Designing a minibinder against a Pseudomonas HTH MerR-type domain

This site posed a problem of mixed chemistry. Small alanine and glycine residues lay beside tyrosine rings, and around them stood charged side chains, many of them arginines. A binder had to cover the nonpolar surface closely while giving nearby polar groups partners to make up for the water they lost. The target was an HTH MerR-type domain-containing protein from Pseudomonas, possibly represented here by a single domain. All structures and outcomes described here were computed, and none was measured.

Target sequence: MKIGEVSKRTGVAASAIRYYEEQGLLEPSTRDANGYRHYAEAAVARLILVRDAQRLGFSLETIRGLFLQDGSCSKSLTIEQIDIRMDEIRQIEANLAMQREGLLRLRHVLEESLRSGAPVVCASVHRAESYRPEQNMITRNALHGR

Starting design, a helical minibinder of 69 residues: MSAALRRLRRRARSAAISREMLRPIESLFEEFDDNPDASPEQERSFIDFIDGLIQQDEQKQRRRLLRSQ

Co-folded model of the target and the binder:
């Protein structure tokens, strides 16, 4: 099966298919007389597994380590990596919850300022006497999470 | 190129992507652009694929930084 047919059948971009093969994640393609790559059905099945695992946030290095010599995935290693990924997701969720709560509080302060005409409290709290529009609105965790 | 792809490409260029991944990621965008008939499904899959590479690279850099401290 040529790469263009694999791409149409799976919806995976041809450039991504080539990259996965170069990273050792697929059964190697063979070349025909014209130099075109041909992929076996086993490689197509693995492509789908690799794509789906990457979408769940697994690194390609992790995914490569889940395959056994017979080409199947280790169920026990996969469960272990799922638990690790679940812990990472819990940490991300906690950070996003903190950010959302901060934005809700800031929005409330600004809405009260507009209603009453009072000065913006966040700018007053951070800047002693003069306001600075550098726009670190509240303590930013964005630099921390990057 | 769609607005989503333009935003993704800009993010990849401006993010703290390691030097070893800058050229491969740009090459992947160039290869995708060579297929002007890409379906919406193929475009979505490509976006997810690039997002995955960016996230993987960020995690790798964070691990390197922690080991150097």
């Amino acid at each position: 099966m040529k790469i263009g047919e694999v791409s149409k059948r799976t919806g995976v971009a041809a450039s991504a298919i080539r990259y996965y093969e170069e990273q050792g994640l697929l059964e190697p393609s063979t070349r025909d007389a014209n130099g075109y790559r041909h992929y076996a059905e086993a490689a197509v099945a693995r492509l789908i597994l690799v794509r789906d695992a990457q979408r769940l946030g697994f690194s390609l290095e992790t995914i490569r380590g889940l395959f056994l010599q017979d080409g199947s995935c280790s169920k026990s290693l996969t469960i272990e990596q799922i638990d690790i990924r679940m812990d990472e997701i819990r940490q991300i969720e906690a950070n996003l919850a903190m950010q959302r709560e901060g934005l809700l509080r800031l929005r409330h302060v600004l809405e009260e300022s507009l209603r009453s005409g009072a000065p913006v409290v966040c700018a007053s709290v951070h800047r002693a006497e003069s306001y600075r529009p550098e726009q670190n609105m509240i303590t930013r965790n964005a630099l921390h999470g990057r | 190129m769609s607005a989503a792809l333009r935003r993704l490409r800009r993010r990849a260029r401006s993010a703290a992507i390691s030097r070893e991944m800058l050229r491969p990621i740009e090459s992947l965008f160039e290869e995708f652009d060579d297929n002007p008939d890409a379906s919406p499904e193929q475009e979505r899959s490509f976006i997810d694929f690039i997002d995955g590479l960016i996230q993987q690279d960020e995690q790798k850099q964070r691990r390197r930084l922690l080991r150097s401290q």

The binder met the target through its second and third helices. Each replacement was made in the binder and judged against the running best, initially the starting design.

1. Asp48Trp ranked worse than the starting design and was dropped. Asp48, in the binder's third helix, had rested against target Arg55 and formed a salt bridge with it. Tryptophan still lay against the arginine but had no negative charge to offer. Binder Ser45 gained a hydrogen bond to that arginine, which apparently did not make up for the lost ion pair.

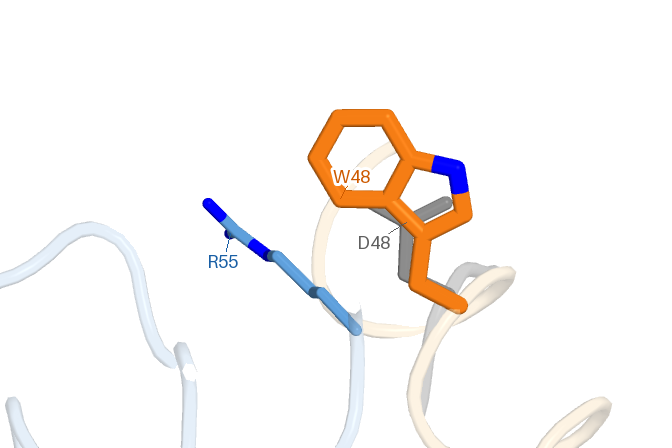
Asp48Trp near target Arg55, with the old side chain in gray, the new one in orange and target residues in blue. In every panel, a dashed line is a polar contact in that particular model; the text follows the consensus of the predictions, so the two can differ.

2. Gln55Tyr ranked better and became the running best. The glutamine, also in the third helix, had made no lasting contact with the target. Tyrosine settled against the loop residue Gly57 of the target and hydrogen-bonded to its Arg85. Glycine leaves backbone exposed for a flat ring to cover, so a side chain combining a ring with a polar tip probably suited both neighbors.

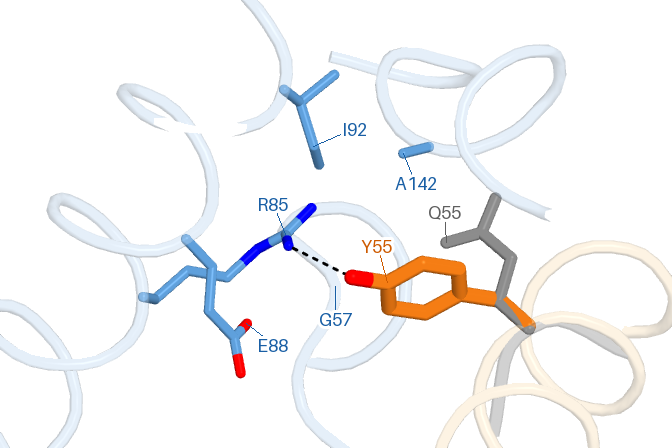
Gln55Tyr with target Gly57, Arg85, Glu88, Ile92 and Ala142.

3. Ser45Asn + Gln59Lys ranked better, and both were carried forward. These third-helix positions had previously only grazed the target. Asn45 fitted against target Gly11 and hydrogen-bonded to its backbone and to target Arg55, as an amide can by both donating and accepting. Lys59 formed a salt bridge with target Glu88, although it also approached the like charge of target Arg85. Binder Gln56 moved its hydrogen bond from the backbone of target Leu60 to that of Gly57. The gain could not be assigned to either replacement alone.

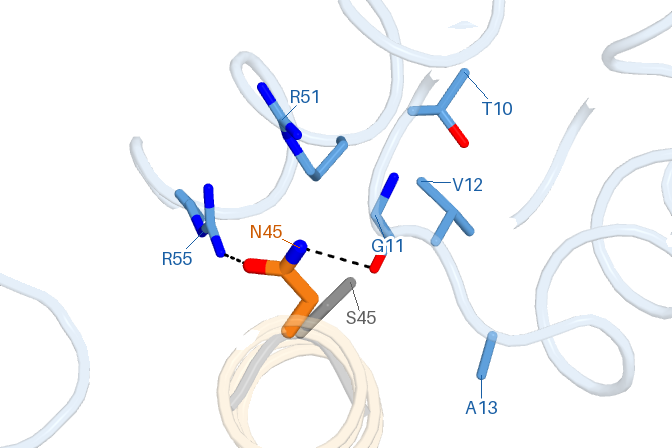
Ser45Asn with target Thr10, Gly11, Val12, Ala13, Arg51 and Arg55.

4. With Leu53Tyr, the design ranked far worse and was discarded. Leu53, in the third helix, had made a nonpolar contact with target Tyr19. The variant could not be placed reliably on the target, so its contacts were unknown. A longer, rigid ring ending in a hydroxyl may have been hard to fit where leucine had sat.

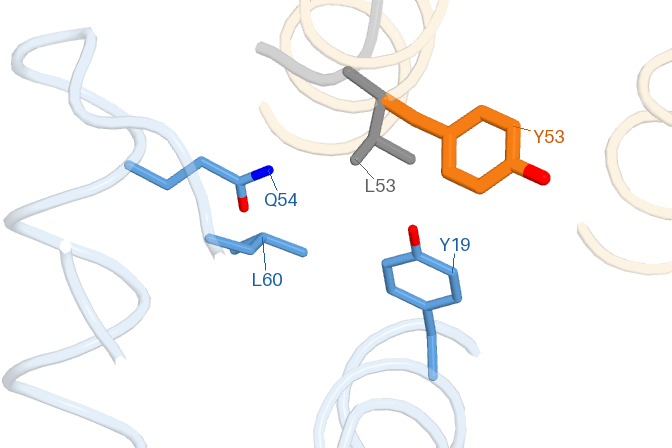
Leu53Tyr with target Tyr19, Gln54 and Leu60.

5. Phe49Ile ranked far worse, so phenylalanine stayed. From the third helix, its ring had reached target Ala16, Tyr19 and Tyr20, while its backbone hydrogen-bonded to target Gln54. No dependable binding arrangement emerged with isoleucine. Although also hydrophobic, isoleucine is shorter and branches next to the backbone, so it plausibly lacked the reach or shape for this patch.

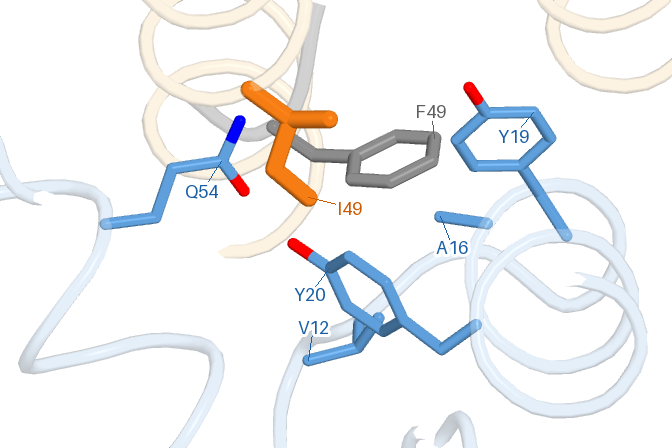
Phe49Ile with target Val12, Ala16, Tyr19, Tyr20 and Gln54.

6. The design carrying Asn45Trp ranked far worse and was set aside. Tryptophan lay against target Arg51 and Arg55, but gave up asparagine's hold on target Gly11 and its hydrogen bond to Arg55. Nearby, binder Phe49 gained contact with target Gln54, while binder Asp48 no longer nestled against Arg55. The bulky ring seemed a poor exchange for a compact amide with well-placed hydrogen bonds.

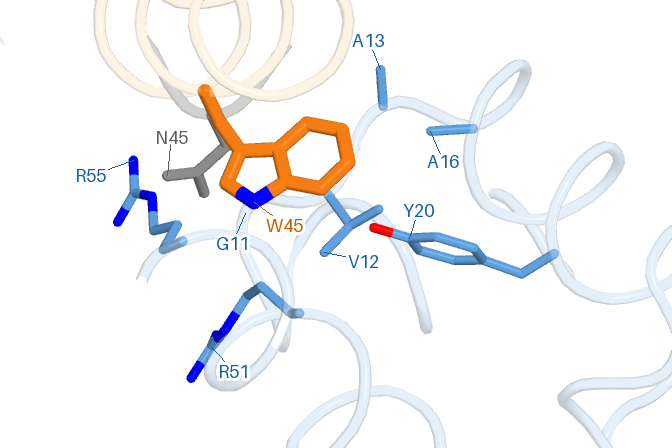
Asn45Trp with target Gly11, Val12, Ala13, Ala16, Tyr20, Arg51 and Arg55.

7. Glu31Ala + Tyr55Ala ranked far worse, and neither was kept. Glu31, in the second helix, had touched target Ser15 and formed a salt bridge with target Arg18. Binder Tyr55 had hydrogen-bonded to target Arg85. Alanine's methyl group could supply neither polar interaction, and the variant's position on the target was uncertain. Removing these arginine partners was a likely cause, but their separate shares remained unknown.

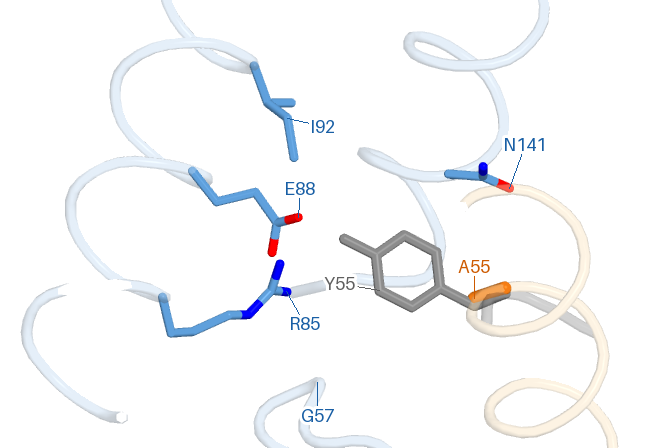
Tyr55Ala, with the variant superimposed on the earlier design's pose, near target Gly57, Arg85, Glu88, Ile92 and Asn141.

8. Reversing a charge with Lys59Glu gave a design that ranked far worse, and lysine was retained. The salt bridge to target Glu88 disappeared, and glutamate found no stable partner, even in target Arg85. The binder shifted, losing the hydrogen bonds from its Phe49 backbone to target Gln54 and from its Gln56 to the backbone of target Gly57. This suggested that pairing with Glu88 mattered more than avoiding the positive charge of Arg85.

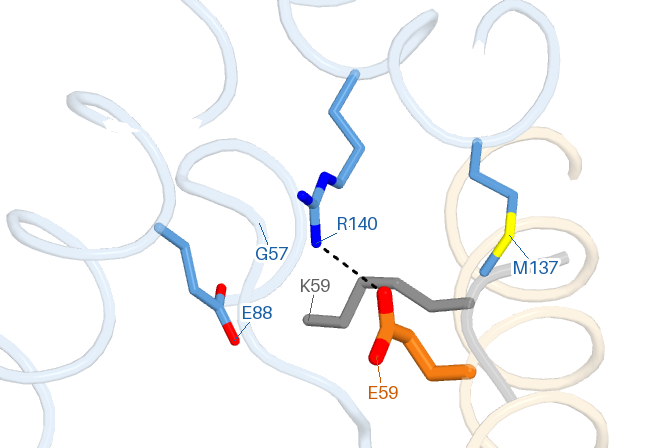
Lys59Glu with target Gly57, Glu88, Met137 and Arg140.

9. Leu28Lys ranked far worse and was not adopted. Leucine had extended from the second helix to cover target Ser15 and Tyr19, whereas the lysine variant yielded no trustworthy placement. Burying a charge on this surface would be costly, and the nearby target Arg18 might have added repulsion.

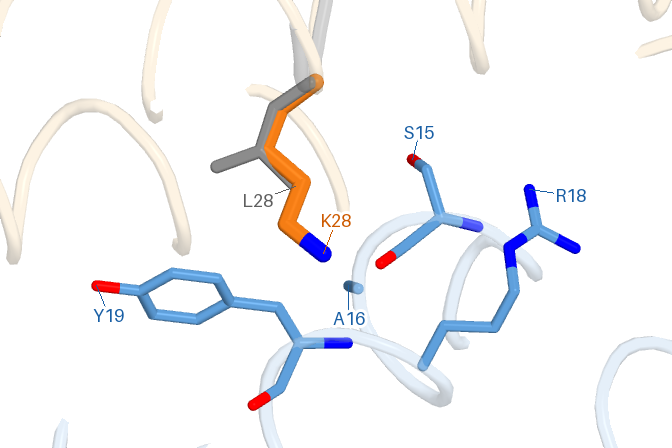
Leu28Lys, with the variant superimposed on the earlier design's pose, near target Ser15, Ala16, Arg18 and Tyr19.

10. Glu41Arg + Glu58Gln ranked worse, leaving the running best unchanged. In the third helix, Glu41 had only brushed target Gly11. Arginine made fuller contact there and hydrogen-bonded to the backbone of target Thr10, but brought positive charge close to target Arg51. Gln58 skimmed target Met137 and Asn141, where glutamate had made no regular contact. Binder Asp48 also lost its close fit against target Arg55. Repulsion may have outweighed the new hydrogen bond, though the replacements were not separated.

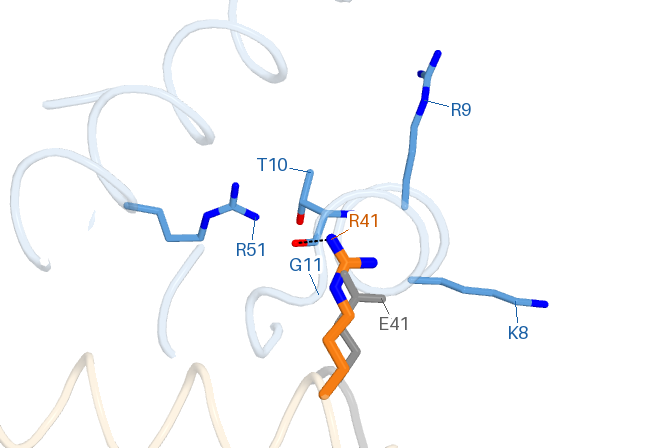
Glu41Arg with target Lys8, Arg9, Thr10, Gly11 and Arg51.

11. Phe46Tyr added only a hydroxyl, yet ranked far worse and was rejected. The phenylalanine, in the third helix, had rested on target Ala13. With tyrosine, the complex could not be modelled with confidence. Perhaps the ring's tip had no room for an extra atom, or the hydroxyl would have been buried without a partner.

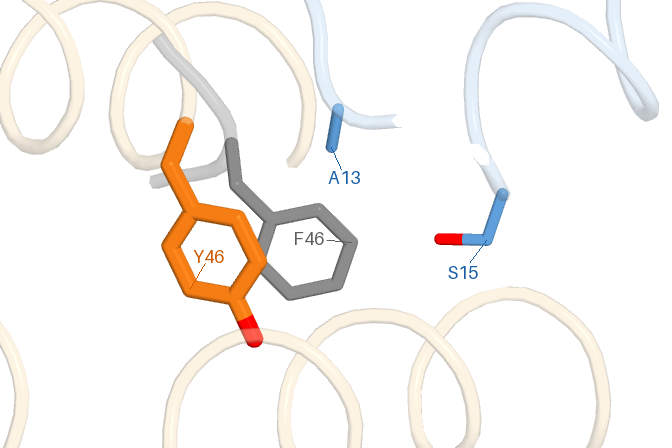
Phe46Tyr with target Ala13 and Ser15.

12. Met21Gln ranked worse, and methionine remained. Both side chains, at this position in the second helix, made only glancing contact with target Tyr19. The contacts therefore did not explain the decline.

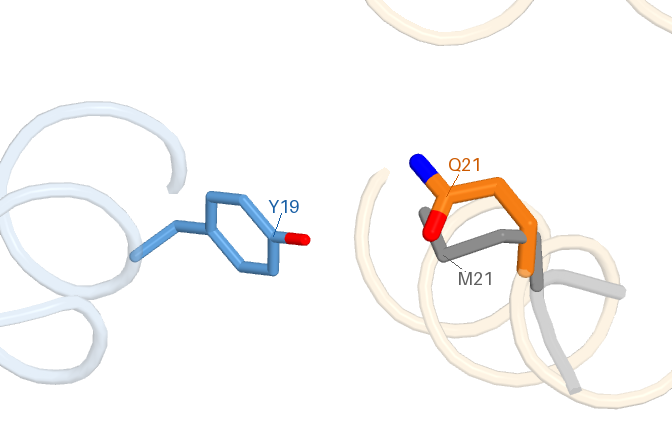
Met21Gln with target Tyr19.

13. Pro24Gln ranked better and joined the running best. Proline, in the second helix, had scarcely reached target Tyr19. Glutamine lay against that tyrosine and hydrogen-bonded to it, so its length and amide tip probably accounted for the gain. Removing proline may also have steadied the helix by restoring a backbone hydrogen-bond donor.

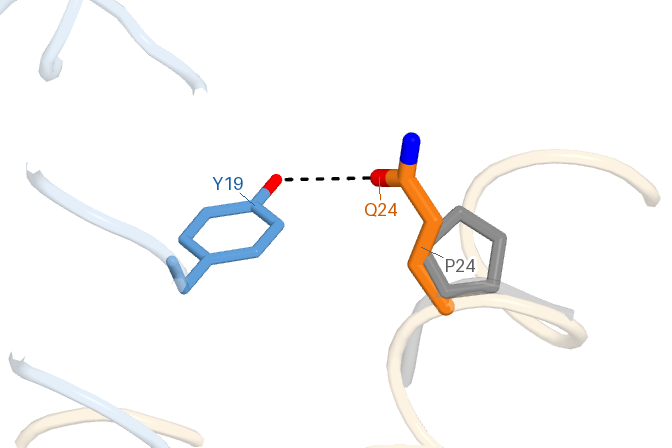
Pro24Gln with target Tyr19.

14. Ala3Pro left the ranking about the same and was not taken up. Neither residue engaged the target from this position in the first helix. Proline is often tolerated near the start of a helix, which may explain why it mattered so little.

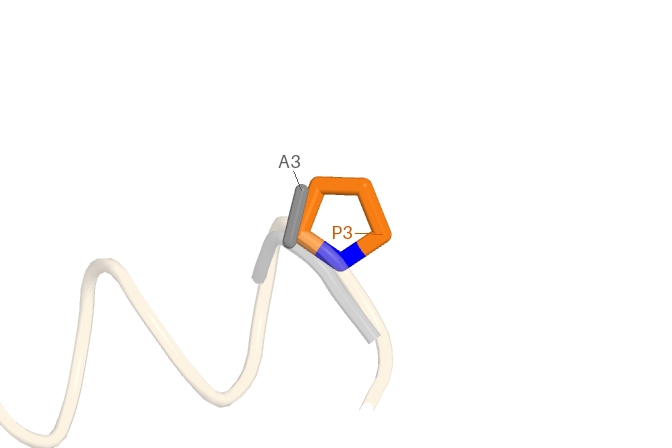
Ala3Pro, with no target residue close enough to be drawn.

15. Phe49Met + Gly52Ser ranked about level with the running best, which was kept. Methionine preserved the contacts with target Ala16 and Tyr20, but lost Tyr19 and the backbone hydrogen bond to target Gln54. Ser52, a turn further along the third helix, pressed against Gln54, which glycine had hardly touched. Binder Asn45 traded its snug contact with target Gly11 for one with Arg51, while binder Glu31 and Phe46 lost contact with target Ser15 and Ala13, respectively. Long, flexible methionine may have filled the patch better than isoleucine could, although serine might have masked a cost.

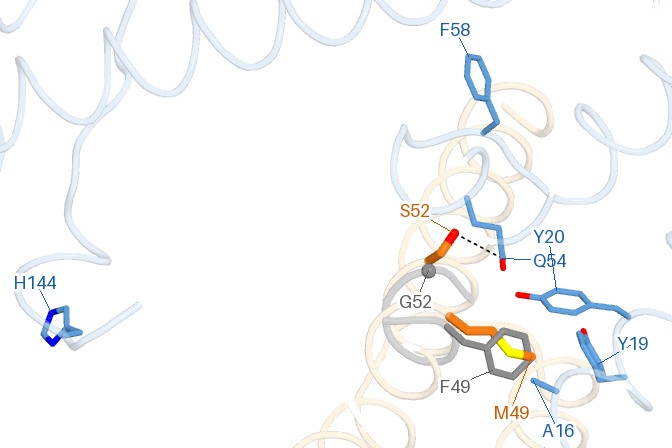
Phe49Met + Gly52Ser with target Ala16, Tyr19, Tyr20, Gln54, Phe58 and His144.

16. Under Glu41Leu, the design ranked worse, so glutamate stayed. Both side chains lay against target Gly11, but binder Asp48 again lost its close fit against target Arg55. Leucine and the earlier arginine both removed a negative charge near a basic part of the target, a possible common reason for the declines.

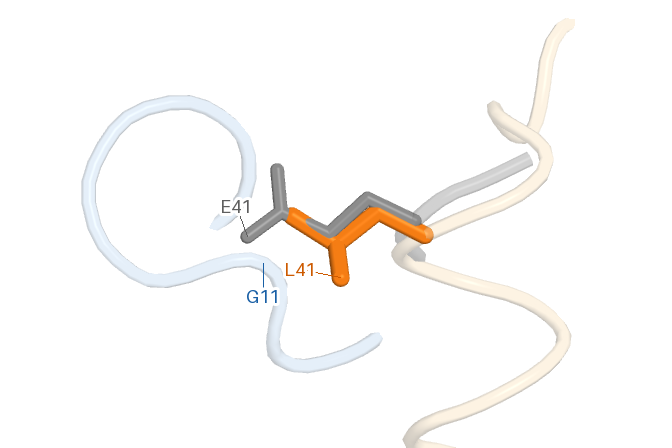
Glu41Leu with target Gly11.

The best design overall was design 13, which carried Pro24Gln + Ser45Asn + Gln55Tyr + Gln59Lys. It ranked far better than the start, and its interface was predicted with confidence.

Final sequence: MSAALRRLRRRARSAAISREMLRQIESLFEEFDDNPDASPEQERNFIDFIDGLIYQDEKKQRRRLLRSQ

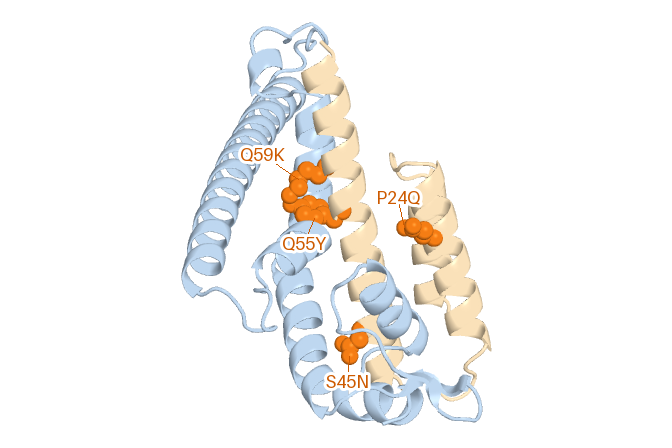
The whole final complex, with the target in pale blue, the binder in pale orange and the side chains that differ from the start as orange spheres.

The predictions favored a closely fitted nonpolar center. Binder Leu28 and Leu53 covered target Tyr19, Phe46 covered target Ala13, and Phe49 spanned target Ala16, Tyr19 and Tyr20. Lysine at 28, tyrosine at 46 or 53 and isoleucine at 49 were all strongly disfavored, while methionine at 49 was tolerated in the company of Ser52. Binder Phe32, Gln42 and Gln56 also contributed contacts but were never varied.

Around that center, the predictions favored specific polar partners: an amide at binder position 24 for target Tyr19, a compact amide at 45 for target Gly11 and Arg55, and tyrosine at 55 for target Arg85, its ring also reaching target His144 in the final complex. The preferred charges were aspartate at 48 for target Arg55, lysine at 59 for target Glu88, and glutamate at 41. Glutamate at 31 paired with target Arg18, though it was never tested alone. The changes to avoid, by these predictions, were tryptophan in place of the polar partners of target Arg55, an acid facing target Glu88, and added polarity in the nonpolar center.